# Designing an antibody against a DUF4926 protein

Our target is a DUF4926 domain-containing protein from an Acidobacteriota bacterium: MEIPSKVSIFNKTLEMKGKPGMLIAVNDTGGYYEVVMEVQQRNHTVLFPIGETVVIFNEAVPTIAADFEVER

We start from this antibody Fv, with each chain numbered sequentially: VH: QVQLVQSGAEVKKPGASVKVSCKASGYTFTYYLIHWVRQAPGQGLEWMGTIIPYFGAANYAQKFQGRVSMTRDTSTSTVYMELSSLRYEDTAVYYCARGEPVLALALNENGPSGIDYWGQGTLVTVSS VL: QSVLTQPASVSGSPGQSITISCTGTSSDVGSYDYVSWYQQHPGKAPKLMIYEDDLRPSGVSSRFSGSKSGNTASLTISGLQAEDEADYYCFSSLRSLRYVFGGGTKLTVL

Backbone model:
Amino acid sequence: MEIPSKVSIFNKTLEMKGKPGMLIAVNDTGGYYEVVMEVQQRNHTVLFPIGETVVIFNEAVPTIAADFEVER
Amino acid sequence: QVQLVQSGAEVKKPGASVKVSCKASGYTFTYYLIHWVRQAPGQGLEWMGTIIPYFGAANYAQKFQGRVSMTRDTSTSTVYMELSSLRYEDTAVYYCARGEPVLALALNENGPSGIDYWGQGTLVTVSS
Amino acid sequence: QSVLTQPASVSGSPGQSITISCTGTSSDVGSYDYVSWYQQHPGKAPKLMIYEDDLRPSGVSSRFSGSKSGNTASLTISGLQAEDEADYYCFSSLRSLRYVFGGGTKLTVL
């Protein structure tokens, strides 16, 4: 699992059907993925349950700061 | 509307523990972070930690690692902060406060992502 | 623990503009490190004035504005009024859902 990575998020309960985001961390102890998603032209960290979320990896991202801060 | 109601003031001796409750209402409890923030008399605001009610997970400031515990009860929409091994310096007002939304559905509720609602505060006095 | 540095006090006269700074290190101000600002009058809980560096919540006067450049966030209050006399705190998100307050700034309106 490469982090950070561009991903597509599927979660039925949270109504995510291939929603794009940036996976920035996996908290195994807390049981969640940390995903940056753009809402109204601003980045937000959104959390998803590991056991209930399908994460499709699209490509790795060069550095933690690059894509996350572009357009800020 | 959105409300955070805390348990009442407490007086404790050094070495004891205190557990403060914070009942949330008027919003989807599990979708938002809750911070615990304290303020000693005449001092600034100090972030103690954050609980993520959906997961029951918490992150603590390094200063409090090992003596703070944050938990929640989703059935009552209540969070708890327990501080152990109390010292005189722990005398403060303790606030719970609603942080940013972290579940995708909450992002449509148009709330600000800062700390927009605060509990009334709970005075904890540590004295002999 | 990370530190956000604010001046201990600032002052201005009614009608003037003042700016309160909040400076971290490069490790404290990262990719998703939004800064928010809080006003606190004595005996009251803090009130959110600015979030996400420069956004104002509903009901906050347009006299309050925020900005961030490099490691420094700024709160600017134009047209100072007596009721603006309060303590002001910056608050930054850090990585992995960790947070820190600045030390606070006492604003006096002379």

Every structure and binding outcome we discuss is computed rather than measured.

## The light-chain CDR-L1 tyrosines

Let's begin with light-chain Tyr34 to Leu. Against the starting design, the predicted outcome is a loss. The tyrosine hydrogen-bonds to the backbone of target Asn43 and rests against Arg72, while leucine, which has no hydroxyl, only grazes Asn43 and His44. The salt bridge from light-chain Glu52 to target Arg42 also disappears, so the cost may extend beyond the changed residue.

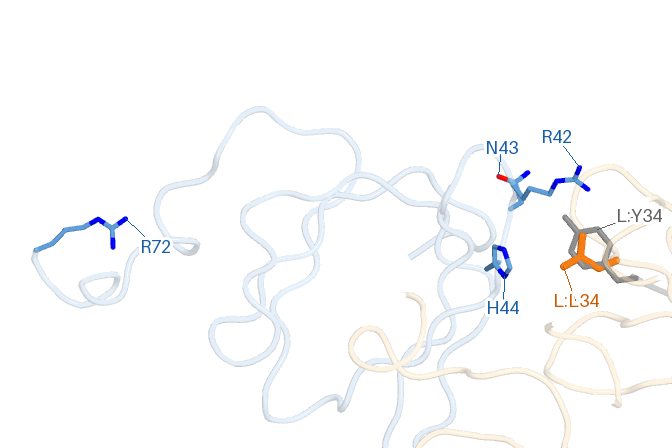
Light-chain Tyr34 to Leu beside target Arg42, Asn43, His44 and Arg72, with the old side chain gray, the new one orange and the target's residues blue. These views use one predicted model apiece and draw its polar contacts as dashes; a bond that most other predictions lack is treated as absent in the text.

Now take light-chain Tyr32 to Glu together with light-chain Tyr34 to Ile. If we apply both, binding is expected to stay about level. Glutamate gives up the ring's contacts with target Val36 and Asn43, and isoleucine loses the hydrogen bond to Asn43. The contacts don't explain why this pair fares better than leucine alone. We keep the starting design.

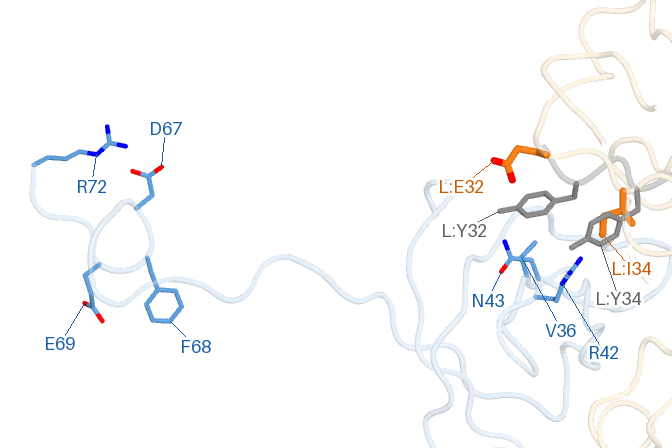
Light-chain Tyr32 to Glu and Tyr34 to Ile, near target Val36, Asn43 and Arg72.

## Heavy-chain CDR-H2

Heavy-chain Phe55 to Asp sharply reduces predicted affinity. Phenylalanine lies against target Gly31, Tyr32, Leu47, Phe48 and Pro49, a largely nonpolar patch. Aspartate keeps only Tyr32 of that group, hydrogen-bonding to it, and the antibody shifts. We can infer that a small, charged side chain is a poor substitute for a ring covering this surface.

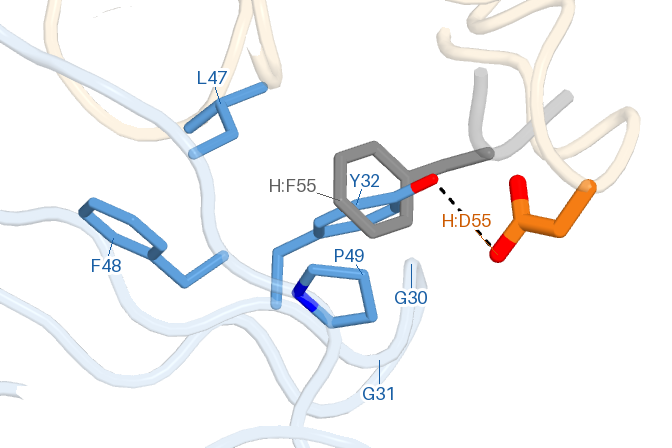
Heavy-chain Phe55 to Asp, with target Gly31, Tyr32, Leu47, Phe48 and Pro49.

## The CDR3 loops of both chains

For light-chain Ser96 to His, in CDR-L3, the computed outcome is a gain over the start. Serine hardly reaches target Glu34, whereas the longer histidine hydrogen-bonds to it. The pose moves too, so the benefit may come from the overall fit as much as from that bond. This becomes the best design so far.

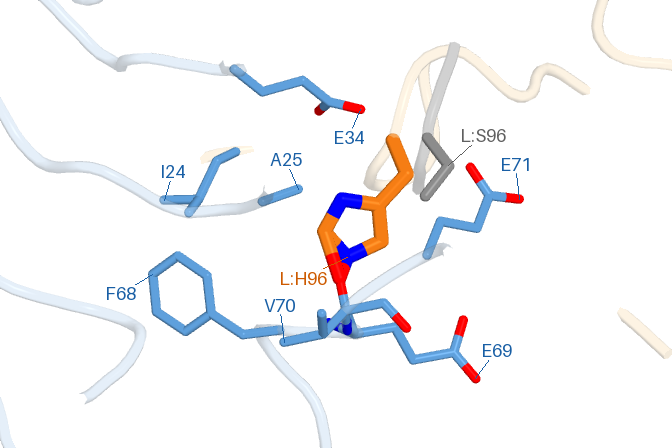
Light-chain Ser96 to His, near target Ile24, Ala25, Glu34 and Glu71.

If we follow with light-chain His96 to Asn, modelled binding holds roughly steady. Notice that asparagine only brushes target Ala25 and Glu34, in a shifted pose. The hydrogen bond goes at no clear cost, which suggests it isn't essential. We carry histidine forward.

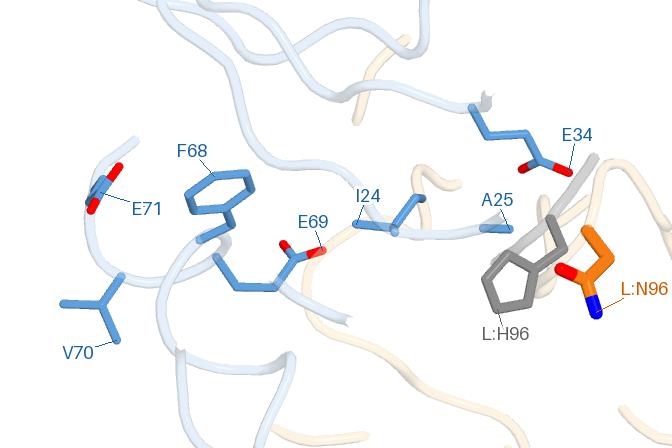
Light-chain His96 to Asn, near target Ile24, Ala25, Glu34 and Glu71.

Over in CDR-H3, heavy-chain Val102 to Arg is about neutral for predicted affinity. Both residues contact target Leu47 and share a backbone-to-backbone hydrogen bond with it, an interaction that needs no particular side chain. Arginine adds a bond to the backbone of target Thr45, but the pose moves and heavy-chain Phe55 loses touch with target Phe48. These effects may cancel, and valine stays.

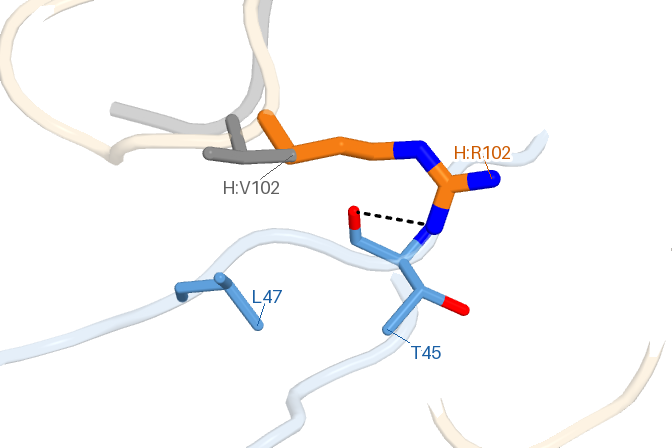
Heavy-chain Val102 to Arg, beside target Thr45 and Leu47.

## Around the CDR2 loops

With light-chain Leu55 to Trp, in CDR-L2, the predicted result is a wash against the best design so far. Either side chain leans on target Arg42. The larger ring finds no new partner, and light-chain Glu52 stops packing against that arginine, so extra bulk seems to buy nothing. We keep leucine.

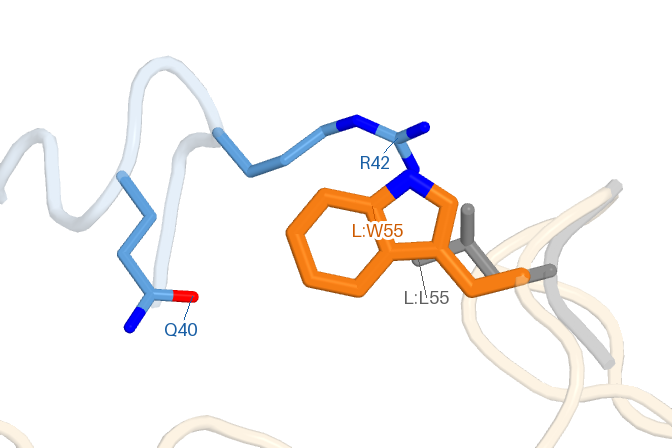
Light-chain Leu55 to Trp, beside target Gln40 and Arg42.

Suppose we combine heavy-chain Phe55 to Ser with light-chain Arg98 to Ile, in CDR-L3. Computed binding goes down steeply. Serine touches only target Gly30, leaving the patch the ring covered, and the pose shifts. Light-chain position 98 has no lasting target contact before or after. This trial can't separate the changes, but the earlier aspartate result points toward the missing ring. Neither is kept.

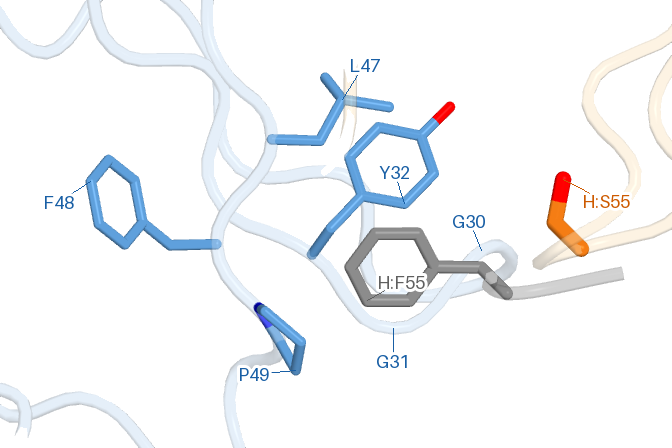
Heavy-chain Phe55 to Ser, with target Gly30, Tyr32, Leu47, Phe48 and Pro49.

Light-chain Asp54 to Glu, back in CDR-L2, leaves predicted affinity essentially unchanged. Both acids form a salt bridge with target Arg42, whose long, flexible side chain can presumably accommodate either length. Aspartate remains.

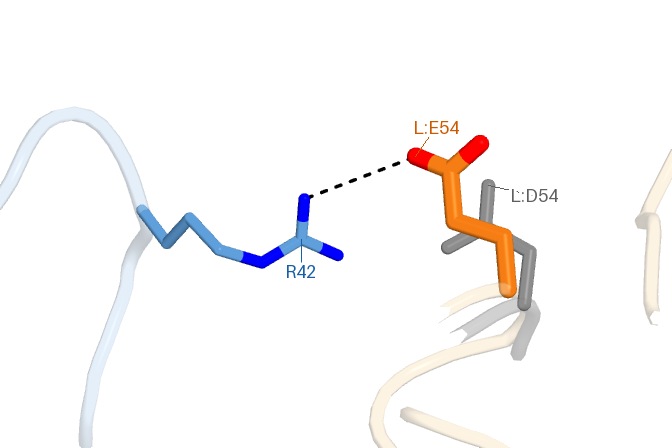
Light-chain Asp54 to Glu, beside target Arg42.

For heavy-chain Asn59 to Asp, in CDR-H2, the modelled outcome is a draw. Both residues merely skim target Tyr32, and the added charge picks up no partner, so we stay with asparagine.

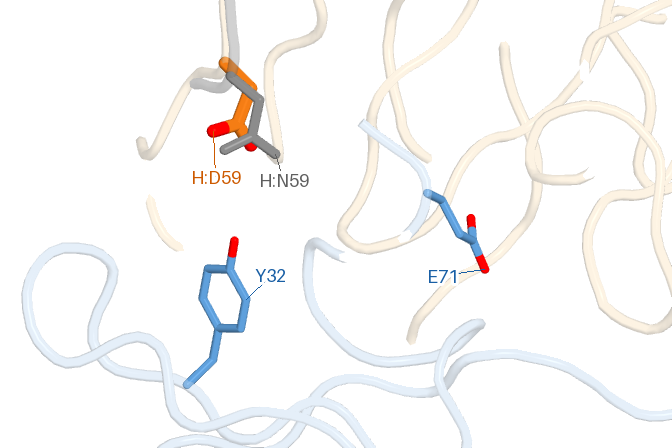
Heavy-chain Asn59 to Asp, near target Tyr32 and Glu71.

## Heavy-chain CDR-H3 and its neighbors

If we make heavy-chain Ile52 to Trp in CDR-H2 and heavy-chain Leu107 to Trp in CDR-H3, binding is predicted to fall. Trp52 retains target Leu47 but loses Tyr32. Where Leu107 met target Val39 and His44, Trp107 spreads over Leu14, Met16, Lys19, Val39 and Val46. Meanwhile the antibody moves, and light-chain His96 loses its bond to target Glu34. Perhaps the added bulk disturbs the fit, though we can't blame either change alone. We drop both.

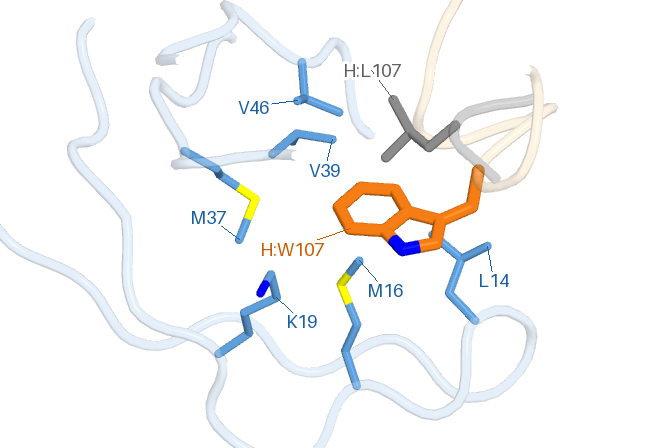
Heavy-chain Leu107 to Trp, with the old binder laid onto the new pose, among target Leu14, Met16, Lys19, Val39 and Val46.

Heavy-chain Leu107 to Val has little effect on computed affinity. In an adjusted pose, valine preserves the contacts with target Val39 and His44 and also meets Val46. A smaller aliphatic group apparently serves about equally well on this mostly hydrophobic surface. Leucine stays.

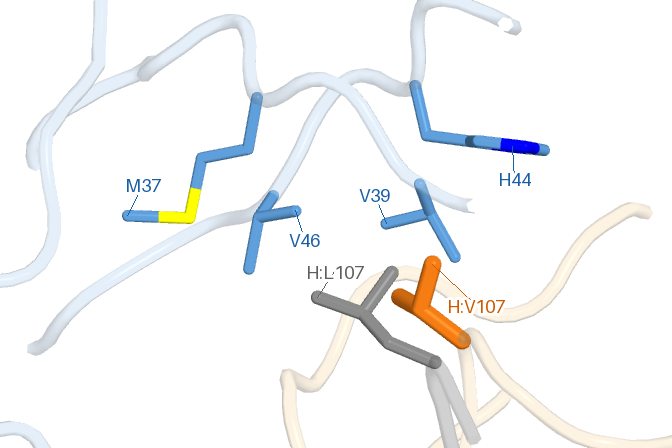
Heavy-chain Leu107 to Val, among target Met37, Val39, His44 and Val46.

Heavy-chain Pro101 to Lys gives a predicted tie with the best design so far. The pose shifts, but lysine, like proline, scarcely reaches target Thr45, so its charge seems to have nothing to work with. We retain proline.

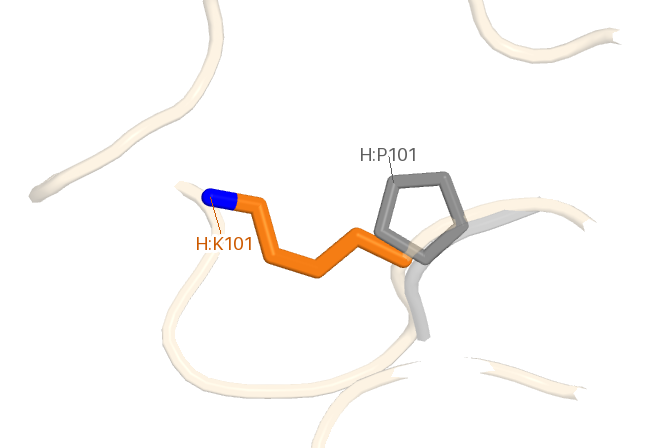
Heavy-chain Pro101 to Lys, with no target residue close enough to draw.

If we introduce heavy-chain Leu105 to Pro, modelled binding goes up. Both residues sit against target Leu14, so the local contact doesn't tell us why. The antibody does settle differently, bringing light-chain Tyr32 against target Glu69 and Val70. Proline restricts the backbone and may favor a loop shape that suits the target. This is now the best design so far.

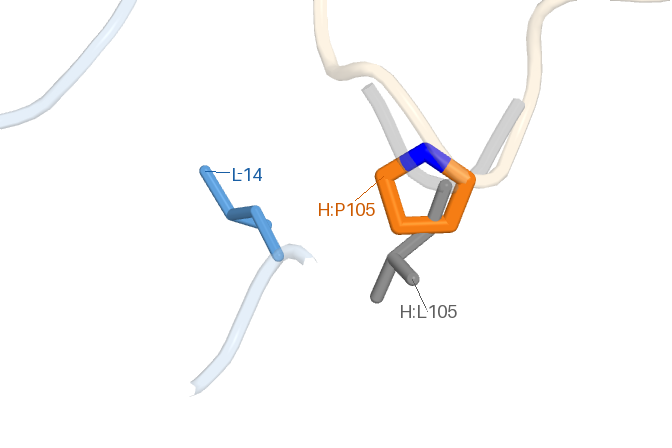
Heavy-chain Leu105 to Pro, beside target Leu14.

On that background, heavy-chain Ala104 to Trp with light-chain Tyr34 to Pro enhances predicted affinity. Alanine touched only target Met16. Tryptophan lies against Glu15, Met16, Lys19 and Val39, and hydrogen-bonds to the Glu15 backbone, a natural role for a broad ring with an NH group. Heavy-chain Tyr54, Pro105 and Pro112 also gain contacts with target Leu14, Glu15 and His44, respectively.

Light-chain Pro34, however, gives up the bond to target Asn43 and makes no stable contact, and light-chain Glu52 loses its salt bridge to target Arg42. The new contacts center on the heavy chain, but no trial isolates either change, so we credit and keep the pair.

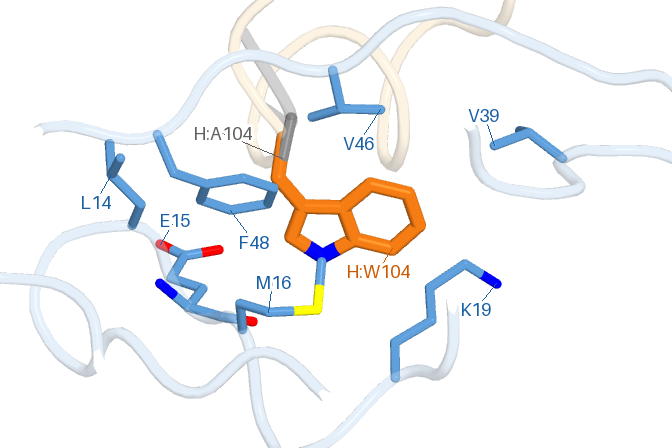
Heavy-chain Ala104 to Trp, among target Glu15, Met16, Lys19 and Val39.

## The whole interface

Our best design overall carries heavy-chain Ala104 to Trp and Leu105 to Pro, plus light-chain Tyr34 to Pro and Ser96 to His. It is predicted to bind far better than the start, with a confidently modelled interface.

Here is its sequence: VH: QVQLVQSGAEVKKPGASVKVSCKASGYTFTYYLIHWVRQAPGQGLEWMGTIIPYFGAANYAQKFQGRVSMTRDTSTSTVYMELSSLRYEDTAVYYCARGEPVLWPALNENGPSGIDYWGQGTLVTVSS VL: QSVLTQPASVSGSPGQSITISCTGTSSDVGSYDPVSWYQQHPGKAPKLMIYEDDLRPSGVSSRFSGSKSGNTASLTISGLQAEDEADYYCFSSLRHLRYVFGGGTKLTVL

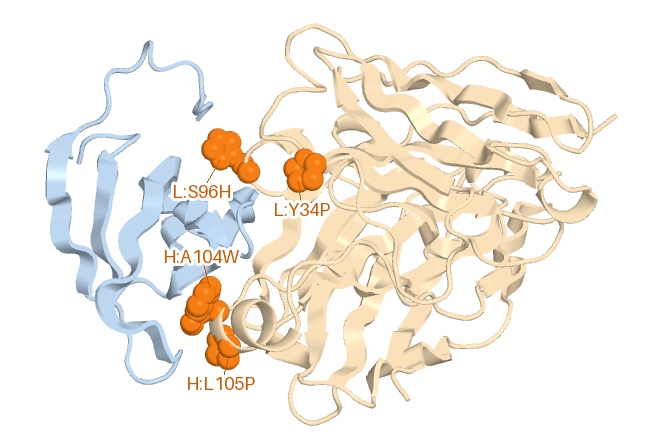
The whole final complex, with the target pale blue, the binder pale orange and the side chains that differ from the start as orange spheres.

So what does this target want? The predictions favor nonpolar cover around target Tyr32, Leu47 and Pro49, supplied by an aromatic ring at heavy-chain 55, with heavy-chain Ile52 and light-chain Leu97 alongside. In the heavy-chain CDR-H3 loop, the favored design bonds the backbone of position 102 to target Leu47 and has proline at 105 and a modest aliphatic residue at 107. It also places heavy-chain Trp104 over target Met16, a choice tested only together with light-chain Pro34.

On the polar side, the predictions favor histidine or asparagine at light-chain 96, near target Glu34, and accept either acid at light-chain 54, facing target Arg42. Light-chain Glu52 and Leu55 also flank that arginine, and light-chain Arg95 pairs with target Glu71.

The predictions argue most strongly against small polar residues at heavy-chain 55. They also disfavor paired tryptophans at heavy-chain 52 and 107, and leucine alone at light-chain 34, although that tyrosine can go in other combinations. Throughout, a new hydrogen bond or a wider footprint is no guarantee of better predicted binding, so judge each change by how the whole interface responds.